Antibody Fv variants against a DUF86 domain-containing protein

Target, a DUF86 domain-containing protein from a Methanosarcinales archaeon: MENDYFRKSVEFLERGKKEYEDGIKERDTIKIREGCEKIFHSFVELSNGILREHGIQLPTNHKERSKVLDTFGLDTTYDWIKERLHDTCYYGEVIDTKWLKKAIDTVEEEINRWRSR

Starting Fv: VH: DVQLQESGPSLVKPSQTLSLTCSVTGDSIFFNSWSWIRKFPGNRLEYMGYVGFEDNTYYNPSLKSRISITRDTSKNQYYLDLNSVTTEDTATYYCANLPLDYWGQGTLVTVSA VL: DIVLTQSPATLSVTPGNSVSLSCRASQSISMNLHWYQQKSHESPRLLIKYISERESGIPSRFRGRGRGTRFRLSINSVETEDFGMYFCQQDRNGSYTFGGGTKLEIK

The site centres on a target loop, E93 to D96. On one side lie I24, R27, T29 and I32; on the other, helices present W80, E83, R84, T97, K98, W99 and K102. Binder residues are marked HC (heavy chain) or LC (light chain) and numbered sequentially along each chain; unmarked residues are the target's. Every structure and binding effect here is a computed prediction, not a measurement. Each variant is compared with the baseline, the best design so far.

1. HC F31L with HC P99E increases predicted affinity, and both enter the baseline. In CDR-H1, phenylalanine reaches I24, R27, I32, I95 and T97, whereas leucine here meets only I24. In CDR-H3, glutamate keeps proline's contacts with K98 and W99 and adds a hydrogen bond to the W99 backbone, despite lying near the like-charged D96. That bond or a better-fitting leucine may outweigh the hydrogen bonds lost elsewhere.

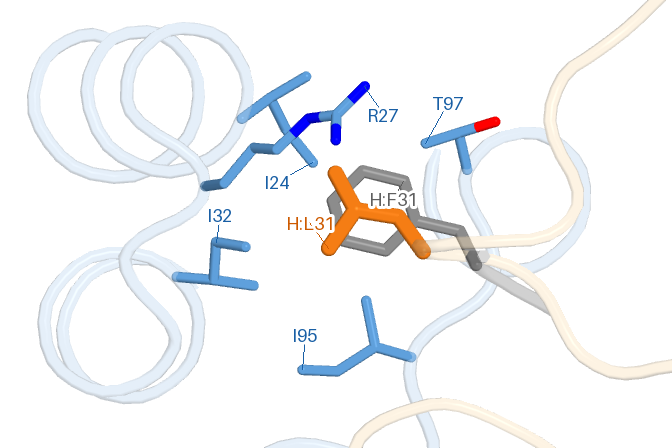
HC F31L, with the old side chain gray, the new one orange, and target I24, R27, I32, I95 and T97 blue. These views use one predicted model apiece and draw its polar contacts as dashes; some don't hold up in repeat predictions, and the text doesn't count them.

2. With HC F53A and LC R92K, predicted affinity increases, and both are kept. Alanine in CDR-H2 stays against I95 but leaves T29 to neighbouring HC E54. Lysine in CDR-L3 gives up arginine's salt bridge to D79 and only grazes E83. The contacts, mostly losses, do not explain the gain.

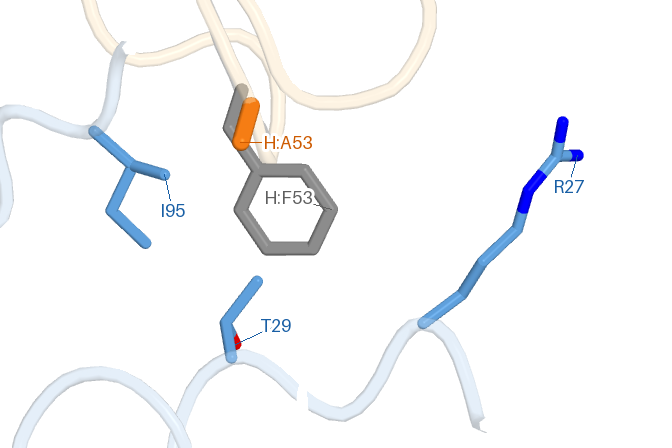
HC F53A beside target R27, T29 and I95.

3. HC L31N plus HC N56T is far less likely to bind, by the model, so the baseline stands. Asparagine hydrogen-bonds to the I24 backbone but loses leucine's packing with R27 and I32, probably a poor trade in a largely nonpolar patch. Threonine in CDR-H2 loses the hydrogen bonds to the G92 and E93 backbone. Either change could be responsible.

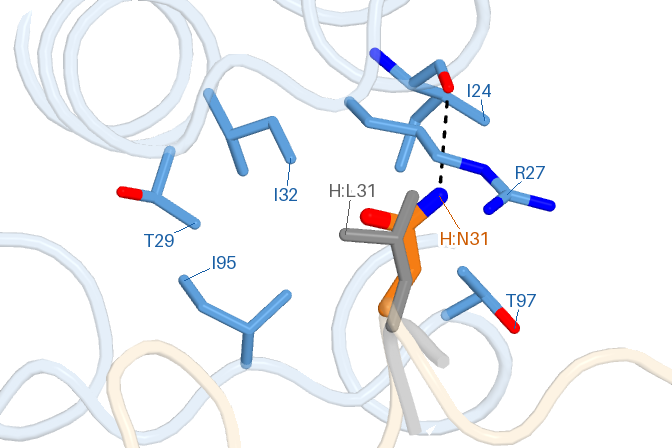
HC L31N among target residues including I24, R27 and I32.

4. Combining HC S33W and HC N56K sharply decreases predicted affinity, and neither is kept. Tryptophan spreads over E93, V94 and I95, but the position's backbone bond to D96 disappears, and HC N32 loses its hold on D96 and the T97 backbone. The large ring may crowd this close approach. Lysine meanwhile fails to keep the bonds to G92 and E93.

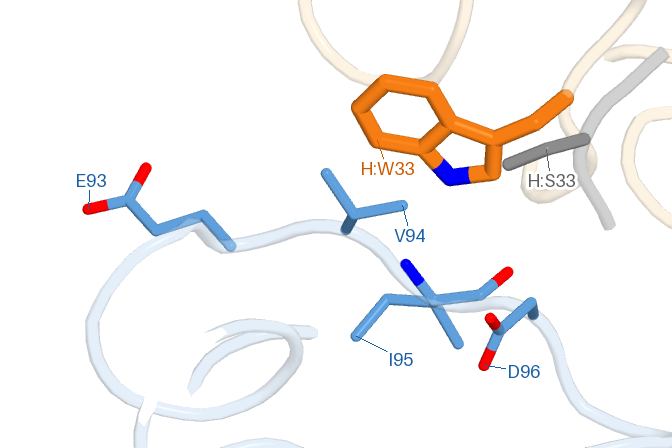
HC S33W with target E93, V94, I95 and D96.

5. HC F30Y with the reversion HC L31F gives a large decrease in predicted affinity and is dropped. Tyrosine lies against R27 as phenylalanine does, and the restored ring meets the same I24, R27 and I32 as leucine. With the partners unchanged, the contacts leave this loss unexplained.

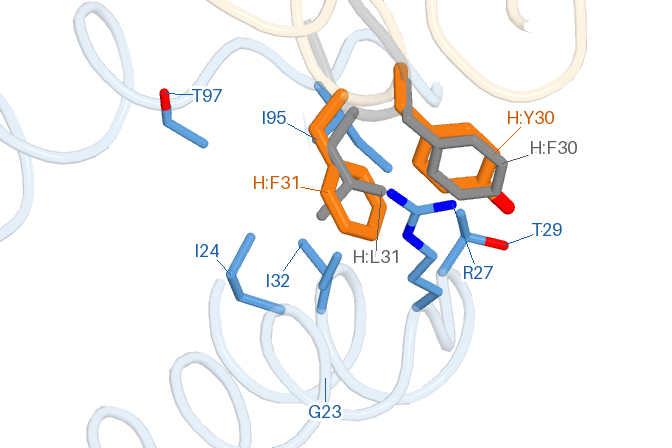
HC F30Y and HC L31F near target I24, R27, I32 and I95.

6. By the model, HC F30D with LC N32Y is much less likely to bind, and the baseline stays. Aspartate swaps ring packing on R27 for a salt bridge. Tyrosine in CDR-L1 loses asparagine's hydrogen bond to E83 and makes little contact in return. The Fv shifts on the target, losing bonds from HC S33 to D96 and HC N56 to G92, so the cost may be spread across the interface.

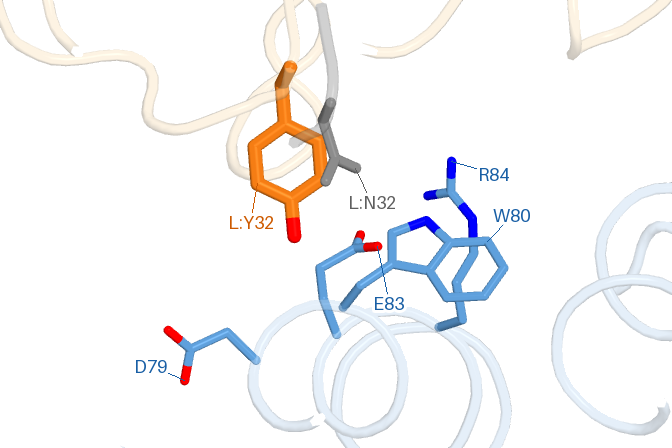
LC N32Y with target D79, W80, E83 and R84.

7. HC E99D and LC N32S leave predicted affinity about the same and are not adopted. The shorter aspartate scarcely reaches K98 and W99. Serine hydrogen-bonds to W80 instead of E83, while LC D91 and LC Y96 gain bonds to W99. Gains and losses may cancel.

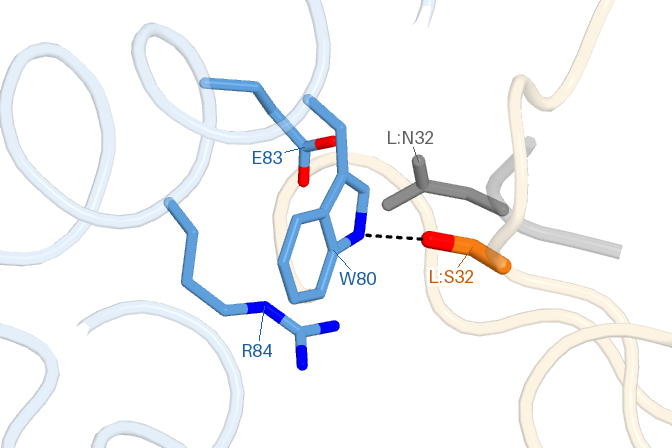
LC N32S beside target W80, E83 and R84.

8. For HC F30L with LC S30G, predicted affinity decreases, so both are set aside. Leucine still rests on R27, though it lacks the flat face an aromatic ring offers arginine. Glycine removes serine's faint contacts with D79 and W80 and may loosen CDR-L1. Such small contact changes do not settle the cause.

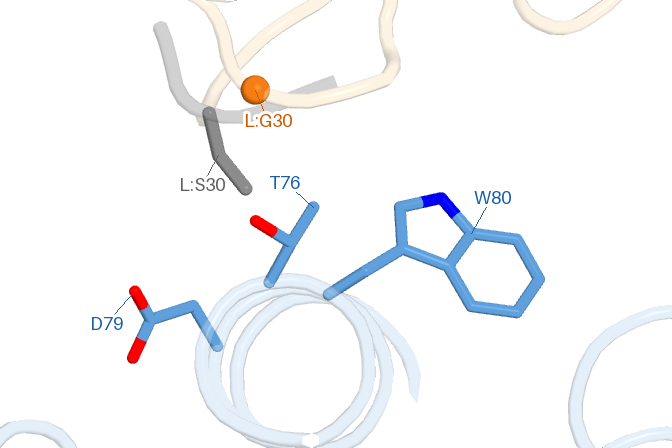
LC S30G with target T76, D79 and W80.

9. HC N32G together with LC M31R greatly decreases predicted affinity and is discarded. Glycine cannot supply asparagine's packing on D96 or its hydrogen bonds to the T97 backbone and side chain. Arginine keeps methionine's contacts with T76 and W80. The lost T97 bonds look the likelier cause, although the substitutions are not separated.

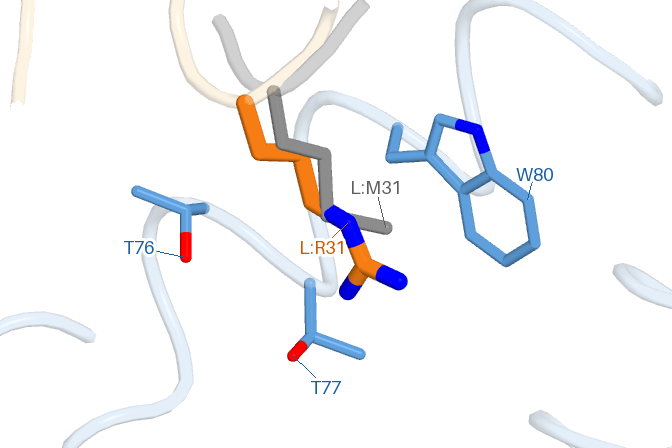
LC M31R near target T76, T77 and W80.

10. HC L98I and HC Y102H, both in CDR-H3, make the Fv less likely to bind, by the model, and are not retained. Isoleucine keeps leucine's partners, D96 and W99, and histidine turns a marginal K98 contact into a hydrogen bond. However, the HC S33 backbone loses its bond to D96, which may matter more.

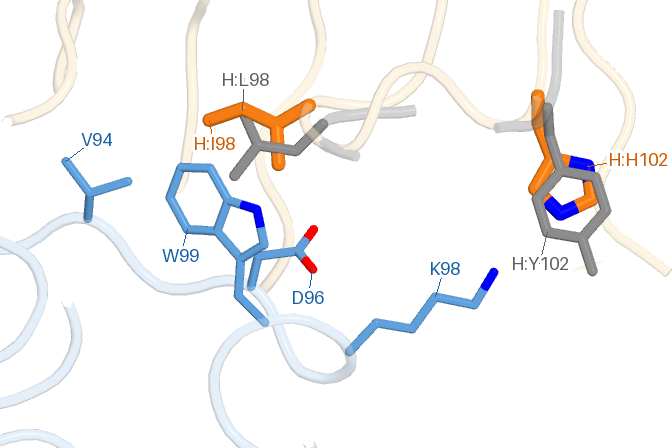
HC L98I and HC Y102H with target V94, D96, K98 and W99.

11. LC S30H paired with LC Y50D decreases predicted affinity, leaving the baseline as it is. Histidine gains packing on D79. Aspartate in CDR-L2 forms a salt bridge with K102 but gives up tyrosine's packing on W80 and K102, and LC K49 now sits near the like-charged K102. The charge pair may be a poor replacement for the ring.

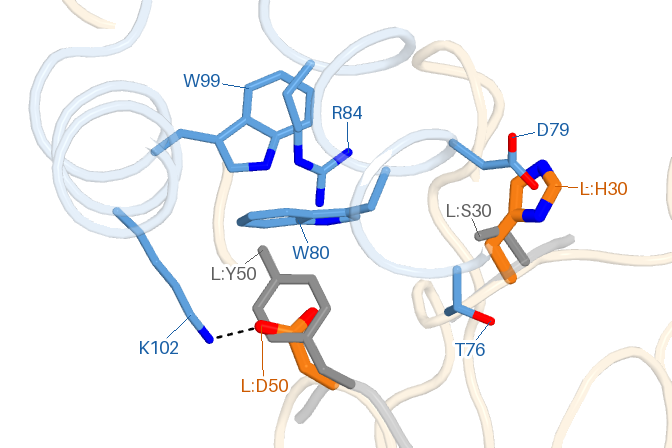
LC S30H and LC Y50D among target residues including D79, W80 and K102.

12. With LC S30T and LC N32S, predicted affinity increases, and this becomes the baseline. Where the old serine only brushes the helix, threonine packs against D79, W80 and E83 and hydrogen-bonds to E83. LC S32 trades asparagine's E83 bond for bonds to W80 and R84. LC Y50 also gains contact with R84, and LC D91 a bond to W99. LC N32S brings no net gain in variant 7, so threonine may help by taking over E83, though that earlier variant also carries HC E99D.

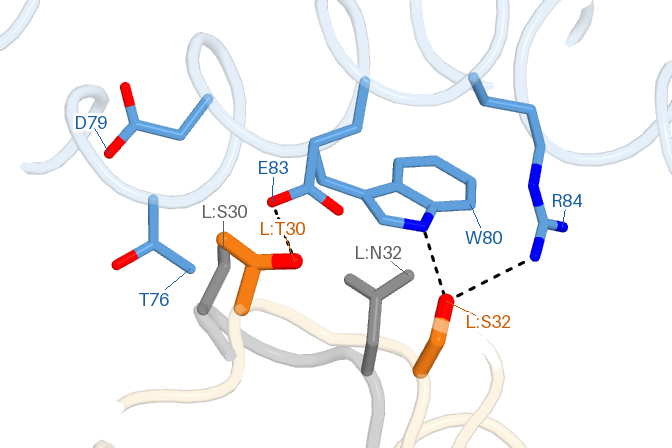
LC S30T and LC N32S with target T76, D79, W80, E83 and R84.

13. HC F30Y plus HC E54N is about as likely to bind as the baseline, by the model, and is not carried forward. Tyrosine preserves the R27 contact, and asparagine keeps the hydrogen bond to T29 while losing the packing there. This tolerance of HC F30Y suggests that HC L31F drives the loss in variant 5.

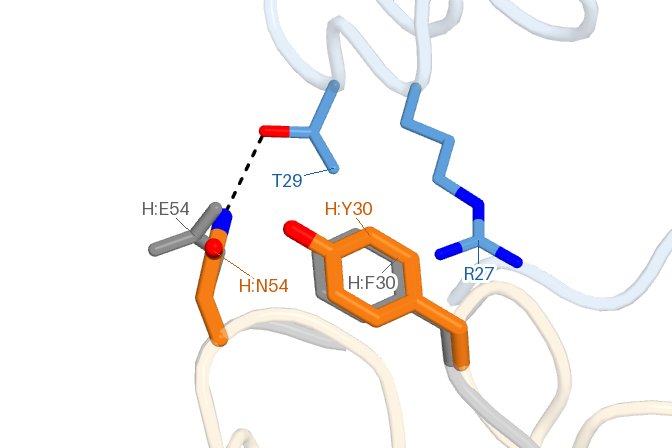
HC F30Y and HC E54N beside target R27 and T29.

14. HC N56K with LC M31L leaves predicted affinity essentially unchanged, and the baseline holds. Lysine keeps the G92 backbone bond and lies along E93 instead of bonding to it. Leucine retains W80 and adds T76. Since lysine is tolerated here, HC S33W is the likelier source of the loss in variant 4.

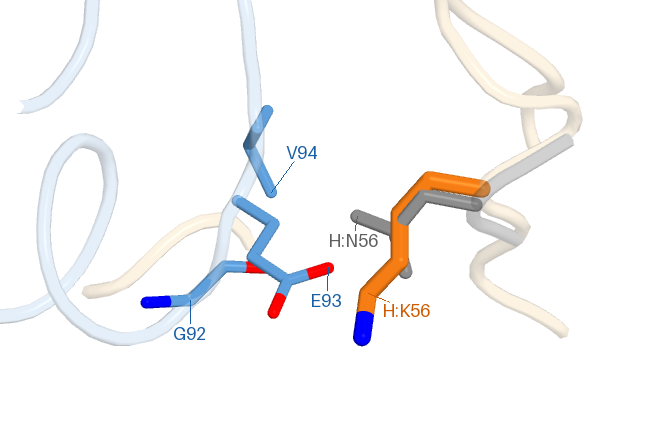
HC N56K with target G92, E93 and V94.

15. HC N32R and HC S33V decrease predicted affinity, and neither is adopted. Arginine forms a salt bridge with D96 and reaches K98, but abandons asparagine's bonds to T97. Valine, lacking a hydroxyl, keeps the backbone bond to D96 but none of serine's bonds to I95. Short polar side chains appear to fit this stretch better.

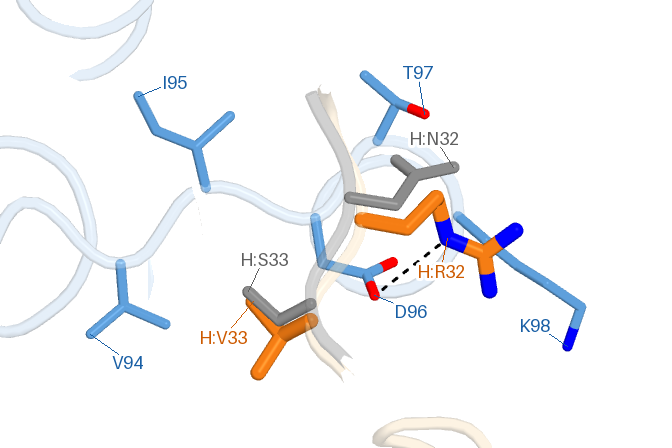
HC N32R and HC S33V along target V94 to K98.

16. The pairing of HC N32R with LC M31L is less likely to bind, by the model, and is dropped. Arginine again exchanges the T97 bonds for a D96 salt bridge, while HC S33 loses its backbone pairing with I95, and HC S28 and HC L31 let go of R27. The new leucine touches T76 and W80 as in the neutral variant 14, which points to arginine as the cause.

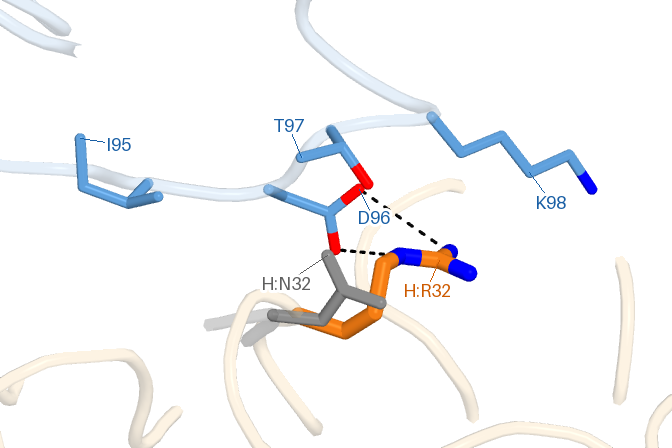
HC N32R with target I95, D96, T97 and K98.

The best design overall is variant 12, carrying HC F31L, HC F53A, HC P99E, LC S30T, LC N32S and LC R92K. Its predicted affinity is far above that of the starting Fv, and its interface is modelled with confidence.

Final Fv: VH: DVQLQESGPSLVKPSQTLSLTCSVTGDSIFLNSWSWIRKFPGNRLEYMGYVGAEDNTYYNPSLKSRISITRDTSKNQYYLDLNSVTTEDTATYYCANLELDYWGQGTLVTVSA VL: DIVLTQSPATLSVTPGNSVSLSCRASQSITMSLHWYQQKSHESPRLLIKYISERESGIPSRFRGRGRGTRFRLSINSVETEDFGMYFCQQDKNGSYTFGGGTKLEIK

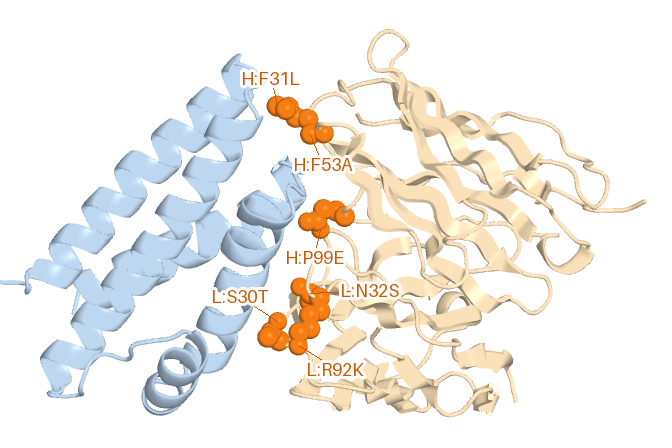
The final complex, with the target pale blue, the binder pale orange and side chains that differ from the start as orange spheres.

Because the substitutions come in pairs, preferences at single positions are inferences. At the centre of the site, the predictions favor short polar side chains, HC N32 and HC S33, hydrogen-bonded along I95 to T97. Beside them, they favor an aromatic ring at HC 30 against R27 and leucine at HC 31 against I24 and I32. CDR-H2 is more forgiving: alanine suffices at HC 53, and HC 54 and HC 56 accept polar alternatives that still bond to T29 and G92. HC L98 and HC E99 cover W99, while HC D101 and LC E53 pair with K98 and K102.

Along the W80 to R84 helix, the predictions favor small hydroxyl side chains, LC T30 and LC S32, with methionine or leucine at LC 31 and the ring of LC Y50 on W80. They disfavor bulky residues at HC 32, HC 33 and LC 32, glycine in place of contacting side chains, and new salt bridges that cost existing ring packing or hydrogen bonds to the target backbone.